The target is regulatory protein RecX from Bacteroidales.

Target sequence: MKRRNSPKQLTYDEALNKAASYCSLAEKCVADVTAKMEVWGVEKSFIEKIINQLKADKFIDEQRFAEYYARDKFHFNKWGKVKIAIMLRSKNIDAEKIKNALDSINEHEYEQTVCELLREKTKNLNYKSDYEKQGKLFQFALNRGFEKKTIEAALKTLRYSR

Starting binder sequence: SVEELIRKAKRLLKYLKFLVVQKRRSGGKDPEIDEQIKEVIEKIREVLKKLKKESGGKAKDAIKEIEEALNMLEKMAQ

Structure prediction before any mutation:
């Protein structure tokens, strides 16, 4: 009888347990767990079945993942919705779930955060004119993934705010 | 944060439930699963301790829910 357990060969149940443990560490999406199982050398024929089981048991929920990802990146990294959407798309999250996740961000808090970021950026900004200042601030916020209309509104607020 | 601790406890409870089911499928005679159950229970208790300390009483309903689930799963694991 051939040996069942090589160092690189996990049984289905061993791989499922390992993946469930991985999901218990933090919120995970399908792409994250799939990539991890590939690193572990899990047989390809098991991967789809394991993912389906983890979804059925709510270890993976991509709407839940997307909402936590969006809120965490906004709150802690101060990313705008455009950048968050790009990153979620790179994780193969579908467009509807991305939209729902971005909509879960409080709009007033989002707008206030842009204003605060621009105020803080202004403190160390070199410029020769108000138009140069506005251009540098616009590009700074655009690079962080904020939308053009949101940035324009925030710049308007800063001009009339002391 | 209190929210992150609650989420962590709920994830760990889900994994504990998974392990209890795996133990029952094995006929209750898998020392590796028993050790994993013990470790996860300890992690949940650590999270509960931090939650009680950091919440200032604001998370009492969540703590009660987590404690009740933990107690039930501990009984099922025996």
């Amino acid at each position: 009888m051939k040996r069942r357990n090589s160092p690189k060969q996990l049984t289905y149940d061993e791989a499922l347990n390992k993946a469930a443990s991985y999901c218990s560490l933090a919120e995970k999406c399908v792409a994250d767990v799939t990539a991890k199982m590939e690193v572990w050398g899990v047989e390809k024929s098991f991967i789809e079945k394991i993912i389906n089981q983890l979804k059925a048991d709510k270890f993976i929920d991509e709407q839940r993942f997307a909402e936590y990802y969006a809120r965490d990146k906004f709150h802690f990294n101060k990313w705008g919705k455009v950048k968050i959407a790009i990153m979620l798309r790179s994780k193969n999250i579908d467009a509807e779930k991305i939209k729902n996740a971005l909509d879960s961000i409080n709009e007033h808090e989002y707008e206030q955060t842009v204003c605060e970021l621009l105020r803080e950026k202004t403190k160390n900004l070199n410029y020769k004119s108000d138009y140069e200042k506005q251009g540098k601030l616009f590009q700074f916020a655009l690079n962080r993934g904020f939308e053009k209309k949101t940035i324009e509104a925030a710049l308007k607020t800063l001009r009339y705010s002391r | 944060s209190v929210e992150e601790l609650i989420r962590k406890a709920k994830r760990l409870l889900k994994y504990l439930k998974f392990l209890v089911v795996q133990k029952r499928r094995s006929g209750g005679k898998d020392p590796e699963i028993d050790e994993q159950i013990k470790e996860v229970i300890e992690k949940i208790r650590e999270v509960l301790k931090k939650l009680k300390k950091e919440s200032g009483g604001k998370a009492k309903d969540a703590i009660k829910e987590i404690e009740e689930a933990l107690n039930m799963l501990e009984k099922m694991a025996q």

All structures and outcomes here are computed predictions, with no assay behind them.

The first candidate places Y15W on the binder, and predicted binding falls sharply against the starting design. The binder's Tyr15, in helix 1, hydrogen-bonds to target Asn17 and packs against Ala20, Ser21 and Ser24. With tryptophan, no reliable bound arrangement emerges. The larger ring system lacks the tyrosine hydroxyl and may fit poorly against this patch of small side chains.

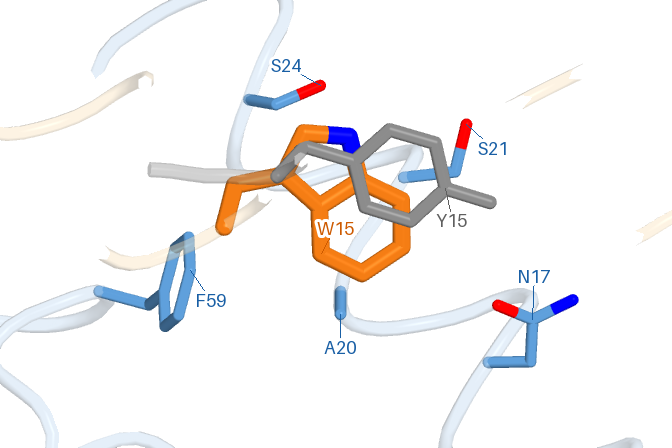
Y15W near target Asn17, Ala20, Ser21, Ser24 and Phe59, with the old side chain in gray, the new one in orange and target residues in blue. In every panel, a dashed line is a polar contact in that particular model; the description keeps to bonds found in a majority of the models.

With L12H present, the binder's hold on the target is predicted to tighten. Leu12, in helix 1 of the binder, only grazes target Ser24, and the more polar histidine does the same, so the contacts do not explain the gain. L12H is carried forward in the new running best.

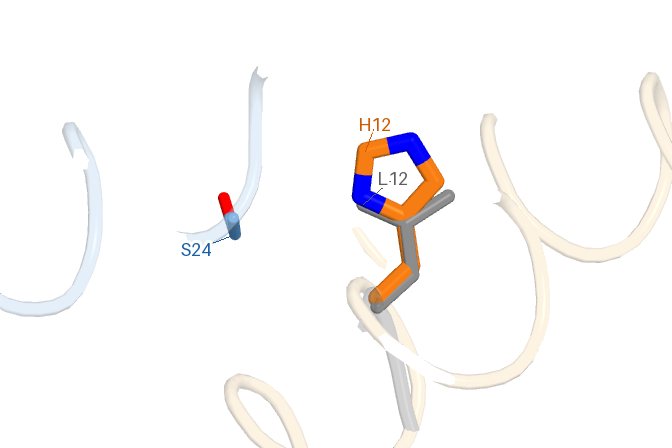
L12H beside target Ser24.

F18Y is likely to be highly detrimental to binding, relative to the running best. The binder's Phe18, also in helix 1, rests against target Leu16, Asn17, Ala20 and Phe59, a largely nonpolar patch. The tyrosine variant cannot be placed on the target with confidence. Its only addition is a hydroxyl, which suggests that the site has no room or no partner for a polar group at the tip of the ring.

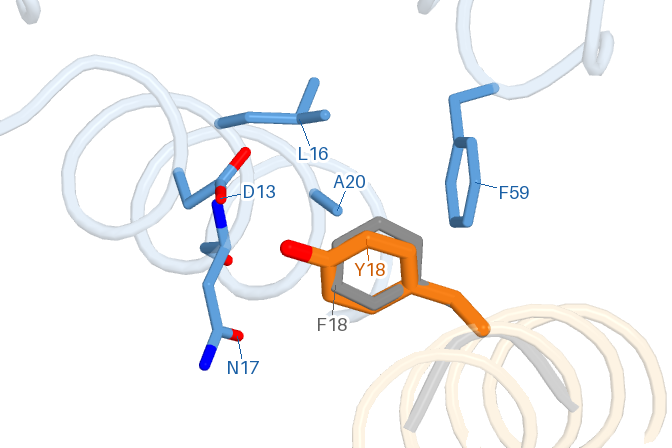
F18Y, laid onto the earlier design's pose, with target Asp13, Leu16, Asn17, Ala20 and Phe59.

All told, the K14W variant is predicted to bind much more weakly than the running best. Lys14, in the binder's helix 1, lies against target Lys58 and Phe59, near the like charge of Arg64. Tryptophan removes that apparent repulsion and packs against all of these residues, while binder Glu3 gains a salt bridge to target Arg71. These contacts look favorable and leave the loss unexplained, although a rigid, bulky ring may suit this loop less well than a flexible chain.

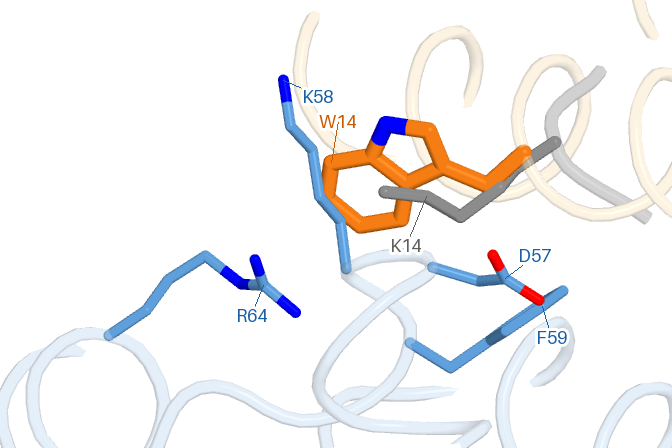
K14W with target Asp57, Lys58, Phe59 and Arg64.

K14R on the binder leaves predicted binding about level with the running best. Arginine keeps the packing on target Lys58 and Phe59 and adds a hydrogen bond to the Lys58 backbone, while its positive charge remains near Arg64. The two long, basic side chains appear interchangeable here, and the extra bond brings no clear benefit. Lys14 is retained.

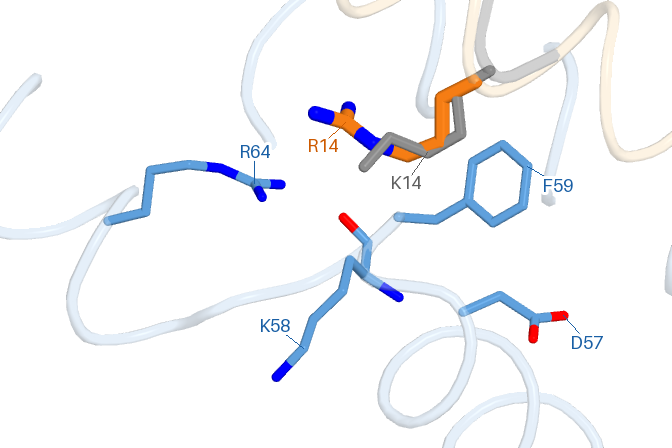
K14R with target Asp57, Lys58, Phe59 and Arg64.

Once F18I is introduced, the binder's hold is expected to loosen greatly. The packing of Phe18 on target Leu16, Asn17, Ala20 and Phe59 gives way to a complex whose geometry is uncertain. Isoleucine is nonpolar but shorter and branched near the backbone. Together with the tyrosine result, this implies that the site needs the shape of the phenyl ring as well as its hydrophobicity.

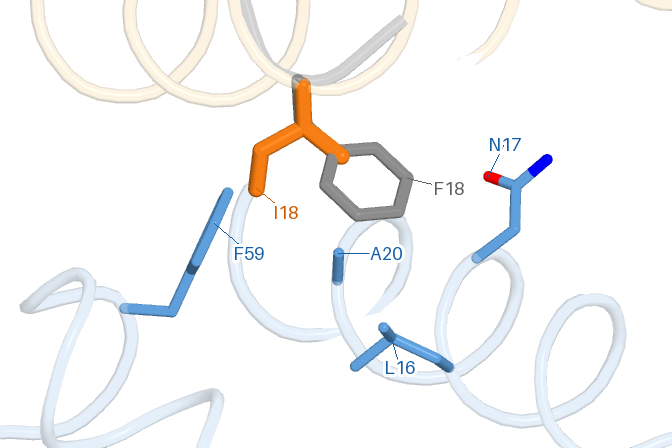
F18I, laid onto the earlier design's pose, with target Leu16, Asn17, Ala20 and Phe59.

Relative to the running best, Y15H is likely to be very damaging to binding. The prediction settles on no dependable pose. Histidine is aromatic and can form hydrogen bonds, but it may be too short to reach target Asn17 while covering Ala20, Ser21 and Ser24 as tyrosine does. A smaller ring and a larger one have now both fared poorly at this binder position.

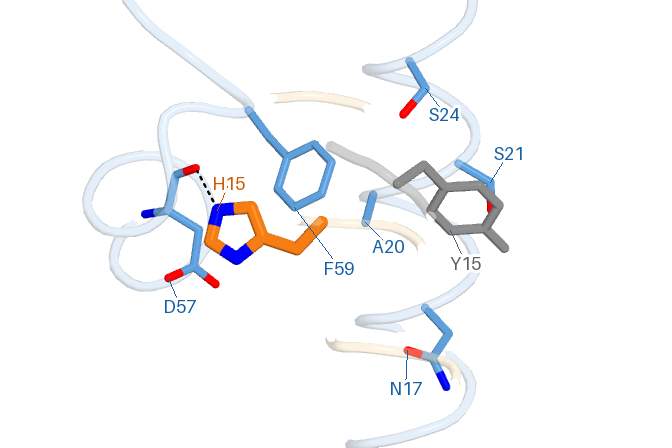
Y15H with target Asn17, Ala20, Ser21, Ser24, Asp57 and Phe59.

Overall, the R11N variant is computed to bind far more weakly than the running best. The binder's Arg11, in helix 1, hydrogen-bonds to the backbone of target Ser24 and Leu25 and packs on Ser24 and Ala26, where a target helix runs into a loop. Backbone carbonyls at the end of a helix are natural partners for a guanidinium group. Asparagine yields no trustworthy complex, plausibly because its short, neutral side chain cannot reproduce those bonds.

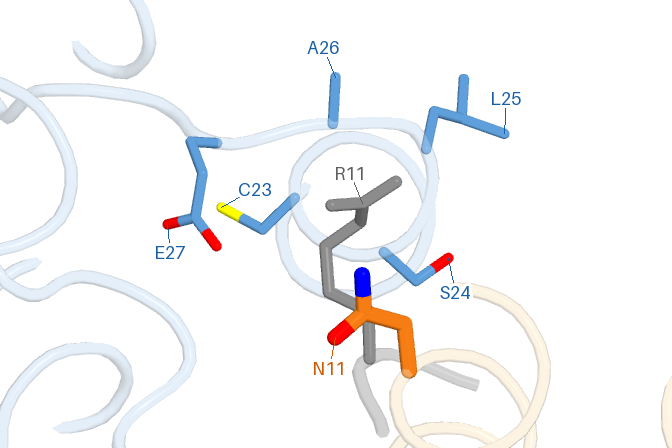
R11N with target Cys23, Ser24, Leu25, Ala26 and Glu27.

R11T on the binder sends predicted binding steeply down from the running best. Again, the binder has no well-defined position on the target. Threonine offers a hydroxyl, but holds it close to the binder's own helix, probably too far from the backbone of target Ser24 and Leu25. It also lacks the long chain with which arginine covers Ser24 and Ala26.

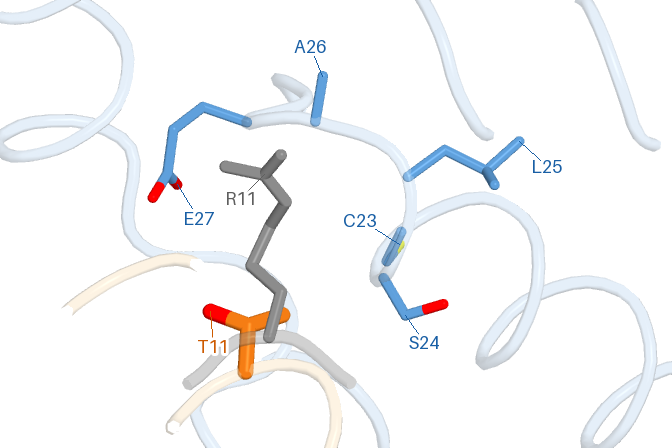
R11T with target Cys23, Ser24, Leu25, Ala26 and Glu27.

With R11K in place, the modelled hold on the target loosens drastically. Lysine preserves the positive charge and much of the length of Arg11, yet it too leaves the bound arrangement unresolved. Charge alone therefore seems insufficient. The feature missing from all three replacements is the broad, planar guanidinium group, which can donate hydrogen bonds to the backbone of target Ser24 and Leu25 at once.

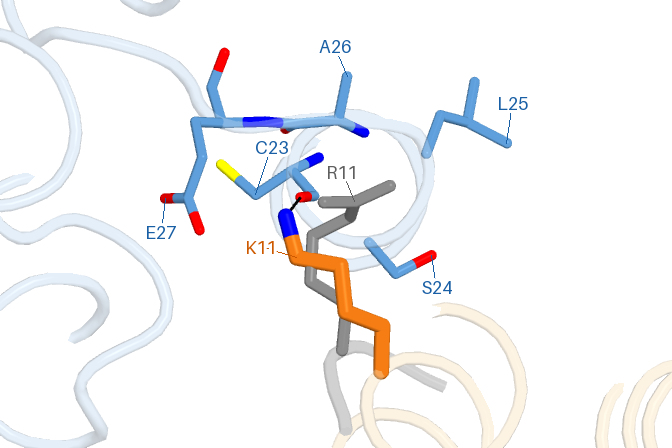
R11K with target Cys23, Ser24, Leu25, Ala26 and Glu27.

E4D is likely neutral for binding, relative to the running best. Glu4, near the start of the binder's helix 1, sits close to the like charge of target Asp72. The shorter aspartate instead forms a salt bridge with target Arg71, but binder Arg11 loses its hydrogen bond to the Leu25 backbone. The gain and the loss may offset each other, and the mutation is not kept.

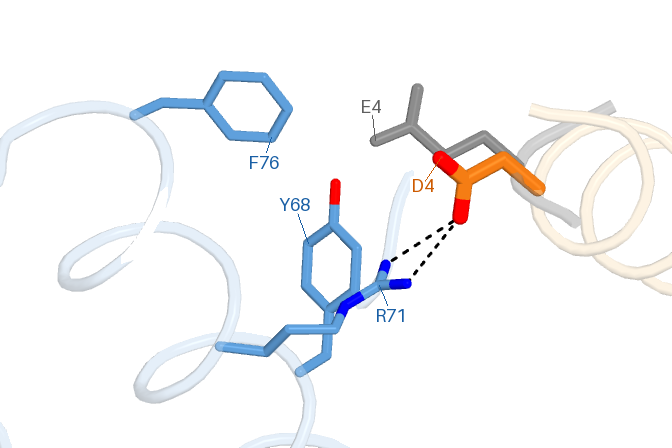
E4D with target Tyr68, Arg71 and Phe76.

On balance, the Q22M variant is predicted to bind more strongly than the running best. Gln22, farther along the binder's helix 1, makes only marginal contact with target Asp13. Methionine packs against target Asn17, which binder Tyr15, Phe18 and Gln36 also engage. Its flexible, nonpolar chain probably extends the packed surface around that residue. Q22M joins L12H in the running best.

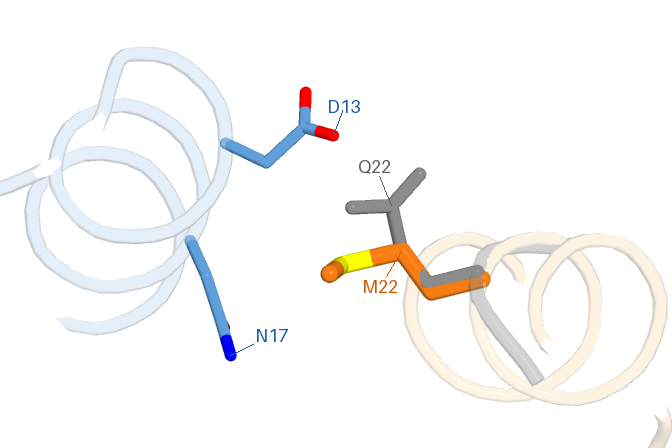
Q22M with target Asp13 and Asn17.

Y15H, now on the binder carrying L12H/Q22M, puts predicted binding far below the running best. This time a pose is obtained, in which His15 packs on target Ser21 and Ser24 and hydrogen-bonds to Ser24. The hydrogen bond to Asn17 and the packing on Ala20 are gone, and binder Met22 also loses its contact with Asn17. This supports the inference that the reach of tyrosine matters, and that a bond to the serine is no substitute.

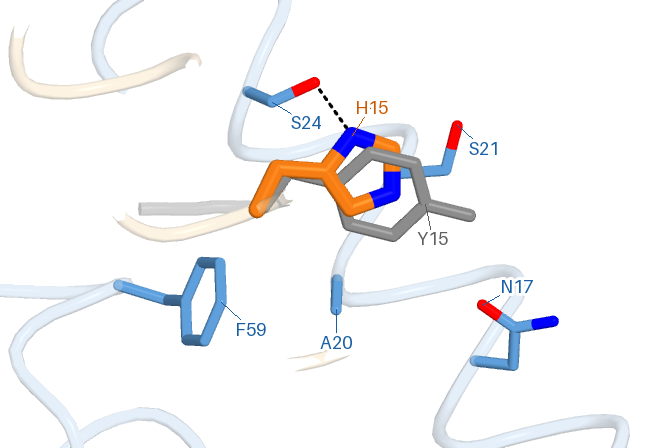
Y15H with target Asn17, Ala20, Ser21, Ser24 and Phe59.

When L19F is present, the binder's hold is expected to slacken severely. Leu19, in helix 1, scarcely meets target Asn17, whereas phenylalanine packs on Asn17, Ala20, Ser21 and Phe59, and the binder shifts. Binder Arg11 loses its hydrogen bond to the Ser24 backbone and its packing on Ser24 and Ala26. It instead forms a salt bridge with target Glu27 and lies against the like-charged Arg64. The new ring seems to gain its contacts by displacing a more valuable anchor.

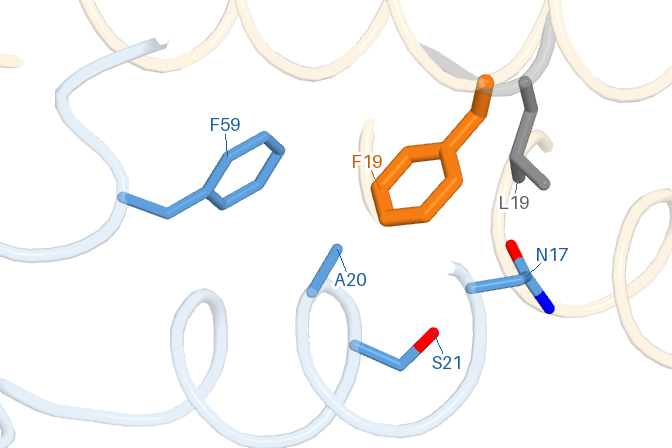
L19F with target Asn17, Ala20, Ser21 and Phe59.

E4M is likely to benefit binding, relative to the running best. Methionine removes the binder's negative charge near target Asp72 and packs on target Phe76, while binder Arg7 gains a salt bridge with Asp72. Since aspartate at this position made little difference, the gain plausibly comes from exchanging an acid for a nonpolar chain, although the packing and the salt bridge cannot be credited separately. The running best now carries E4M/L12H/Q22M.

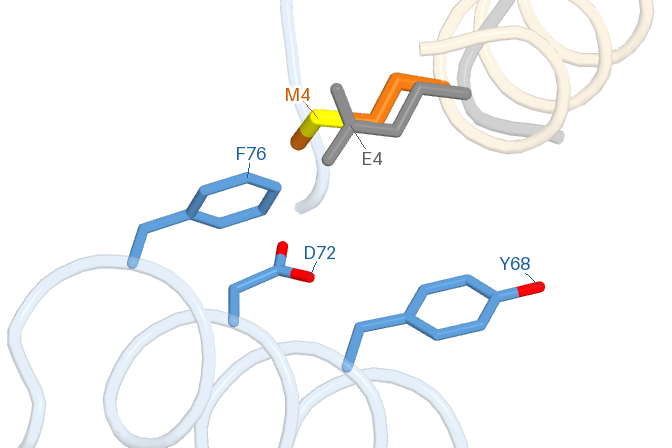
E4M with target Tyr68, Asp72 and Phe76.

On this background, the K14R variant is predicted to bind about as well as the running best. As before, arginine adds a hydrogen bond to the backbone of target Lys58, keeps the packing on Lys58 and Phe59, and stays near the positive charge of Arg64. The repeated result suggests that either basic residue serves, and the binder keeps Lys14.

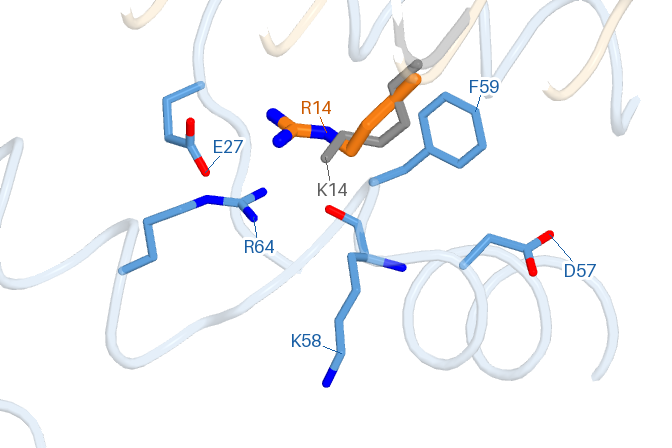
K14R with target Glu27, Asp57, Lys58, Phe59 and Arg64.

F18H on the binder brings a large drop in predicted binding from the running best. Histidine hydrogen-bonds to target Asn17 and still touches Phe59, but gives up the packing of Phe18 on Leu16, Asn17 and Ala20. The binder moves, and the salt bridge between its Arg7 and target Asp72 is lost. As the tyrosine and isoleucine variants also suggest, this site appears to need a nonpolar ring of phenylalanine's dimensions.

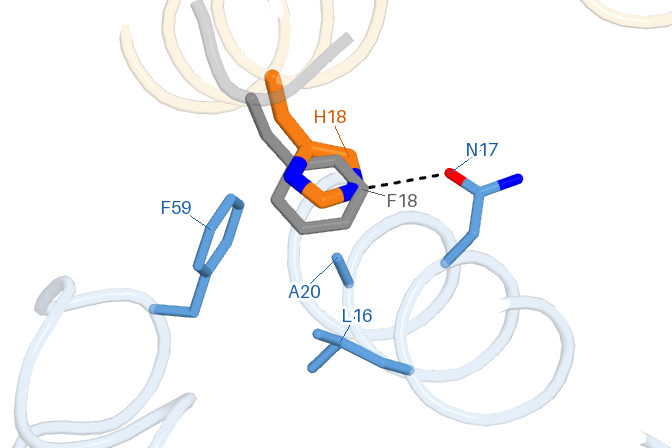
F18H with target Leu16, Asn17, Ala20 and Phe59.

The best design overall carries E4M/L12H/Q22M. It is predicted to bind far more strongly than the starting design, and its interface is modelled with confidence.

Final binder sequence: SVEMLIRKAKRHLKYLKFLVVMKRRSGGKDPEIDEQIKEVIEKIREVLKKLKKESGGKAKDAIKEIEEALNMLEKMAQ

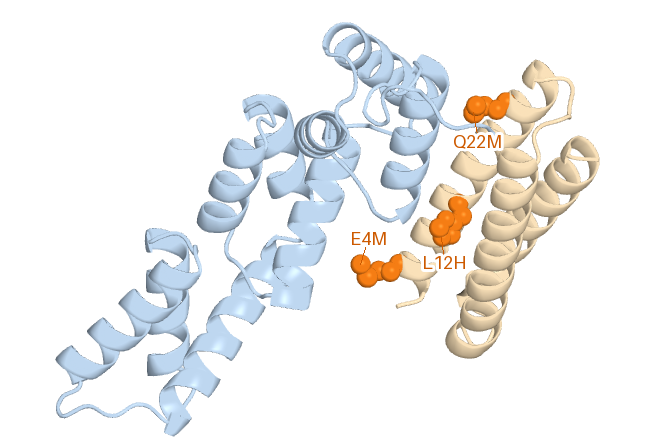
The whole final complex, with the target in pale blue, the binder in pale orange and the side chains that differ from the start as orange spheres.

For this target, the predictions favor a binder helix anchored by Arg11, Tyr15 and Phe18, where every replacement tried is computed to weaken binding greatly. Position 11 calls for a guanidinium group against the backbone of target Ser24 and Leu25. Position 15 calls for a tyrosine that reaches Asn17 while covering Ala20, Ser21 and Ser24, and position 18 for a plain phenyl ring against Leu16, Asn17, Ala20 and Phe59. At position 14, either lysine or arginine suits target Lys58 and Phe59, despite the nearby Arg64.

The predicted gains lie around this core. Methionine is favored at binder position 4, against target Phe76, and at position 22, against Asn17, while histidine is favored at position 12 for reasons the contacts do not reveal. Binder Arg7 packs on target Tyr68 and pairs with Asp72, and Gln36 in helix 2 hydrogen-bonds to Asn17, though neither is tested by mutation. The predictions argue against even conservative changes to the anchors, and against tryptophan at position 14 or phenylalanine at position 19, where added contacts come with much weaker modelled binding.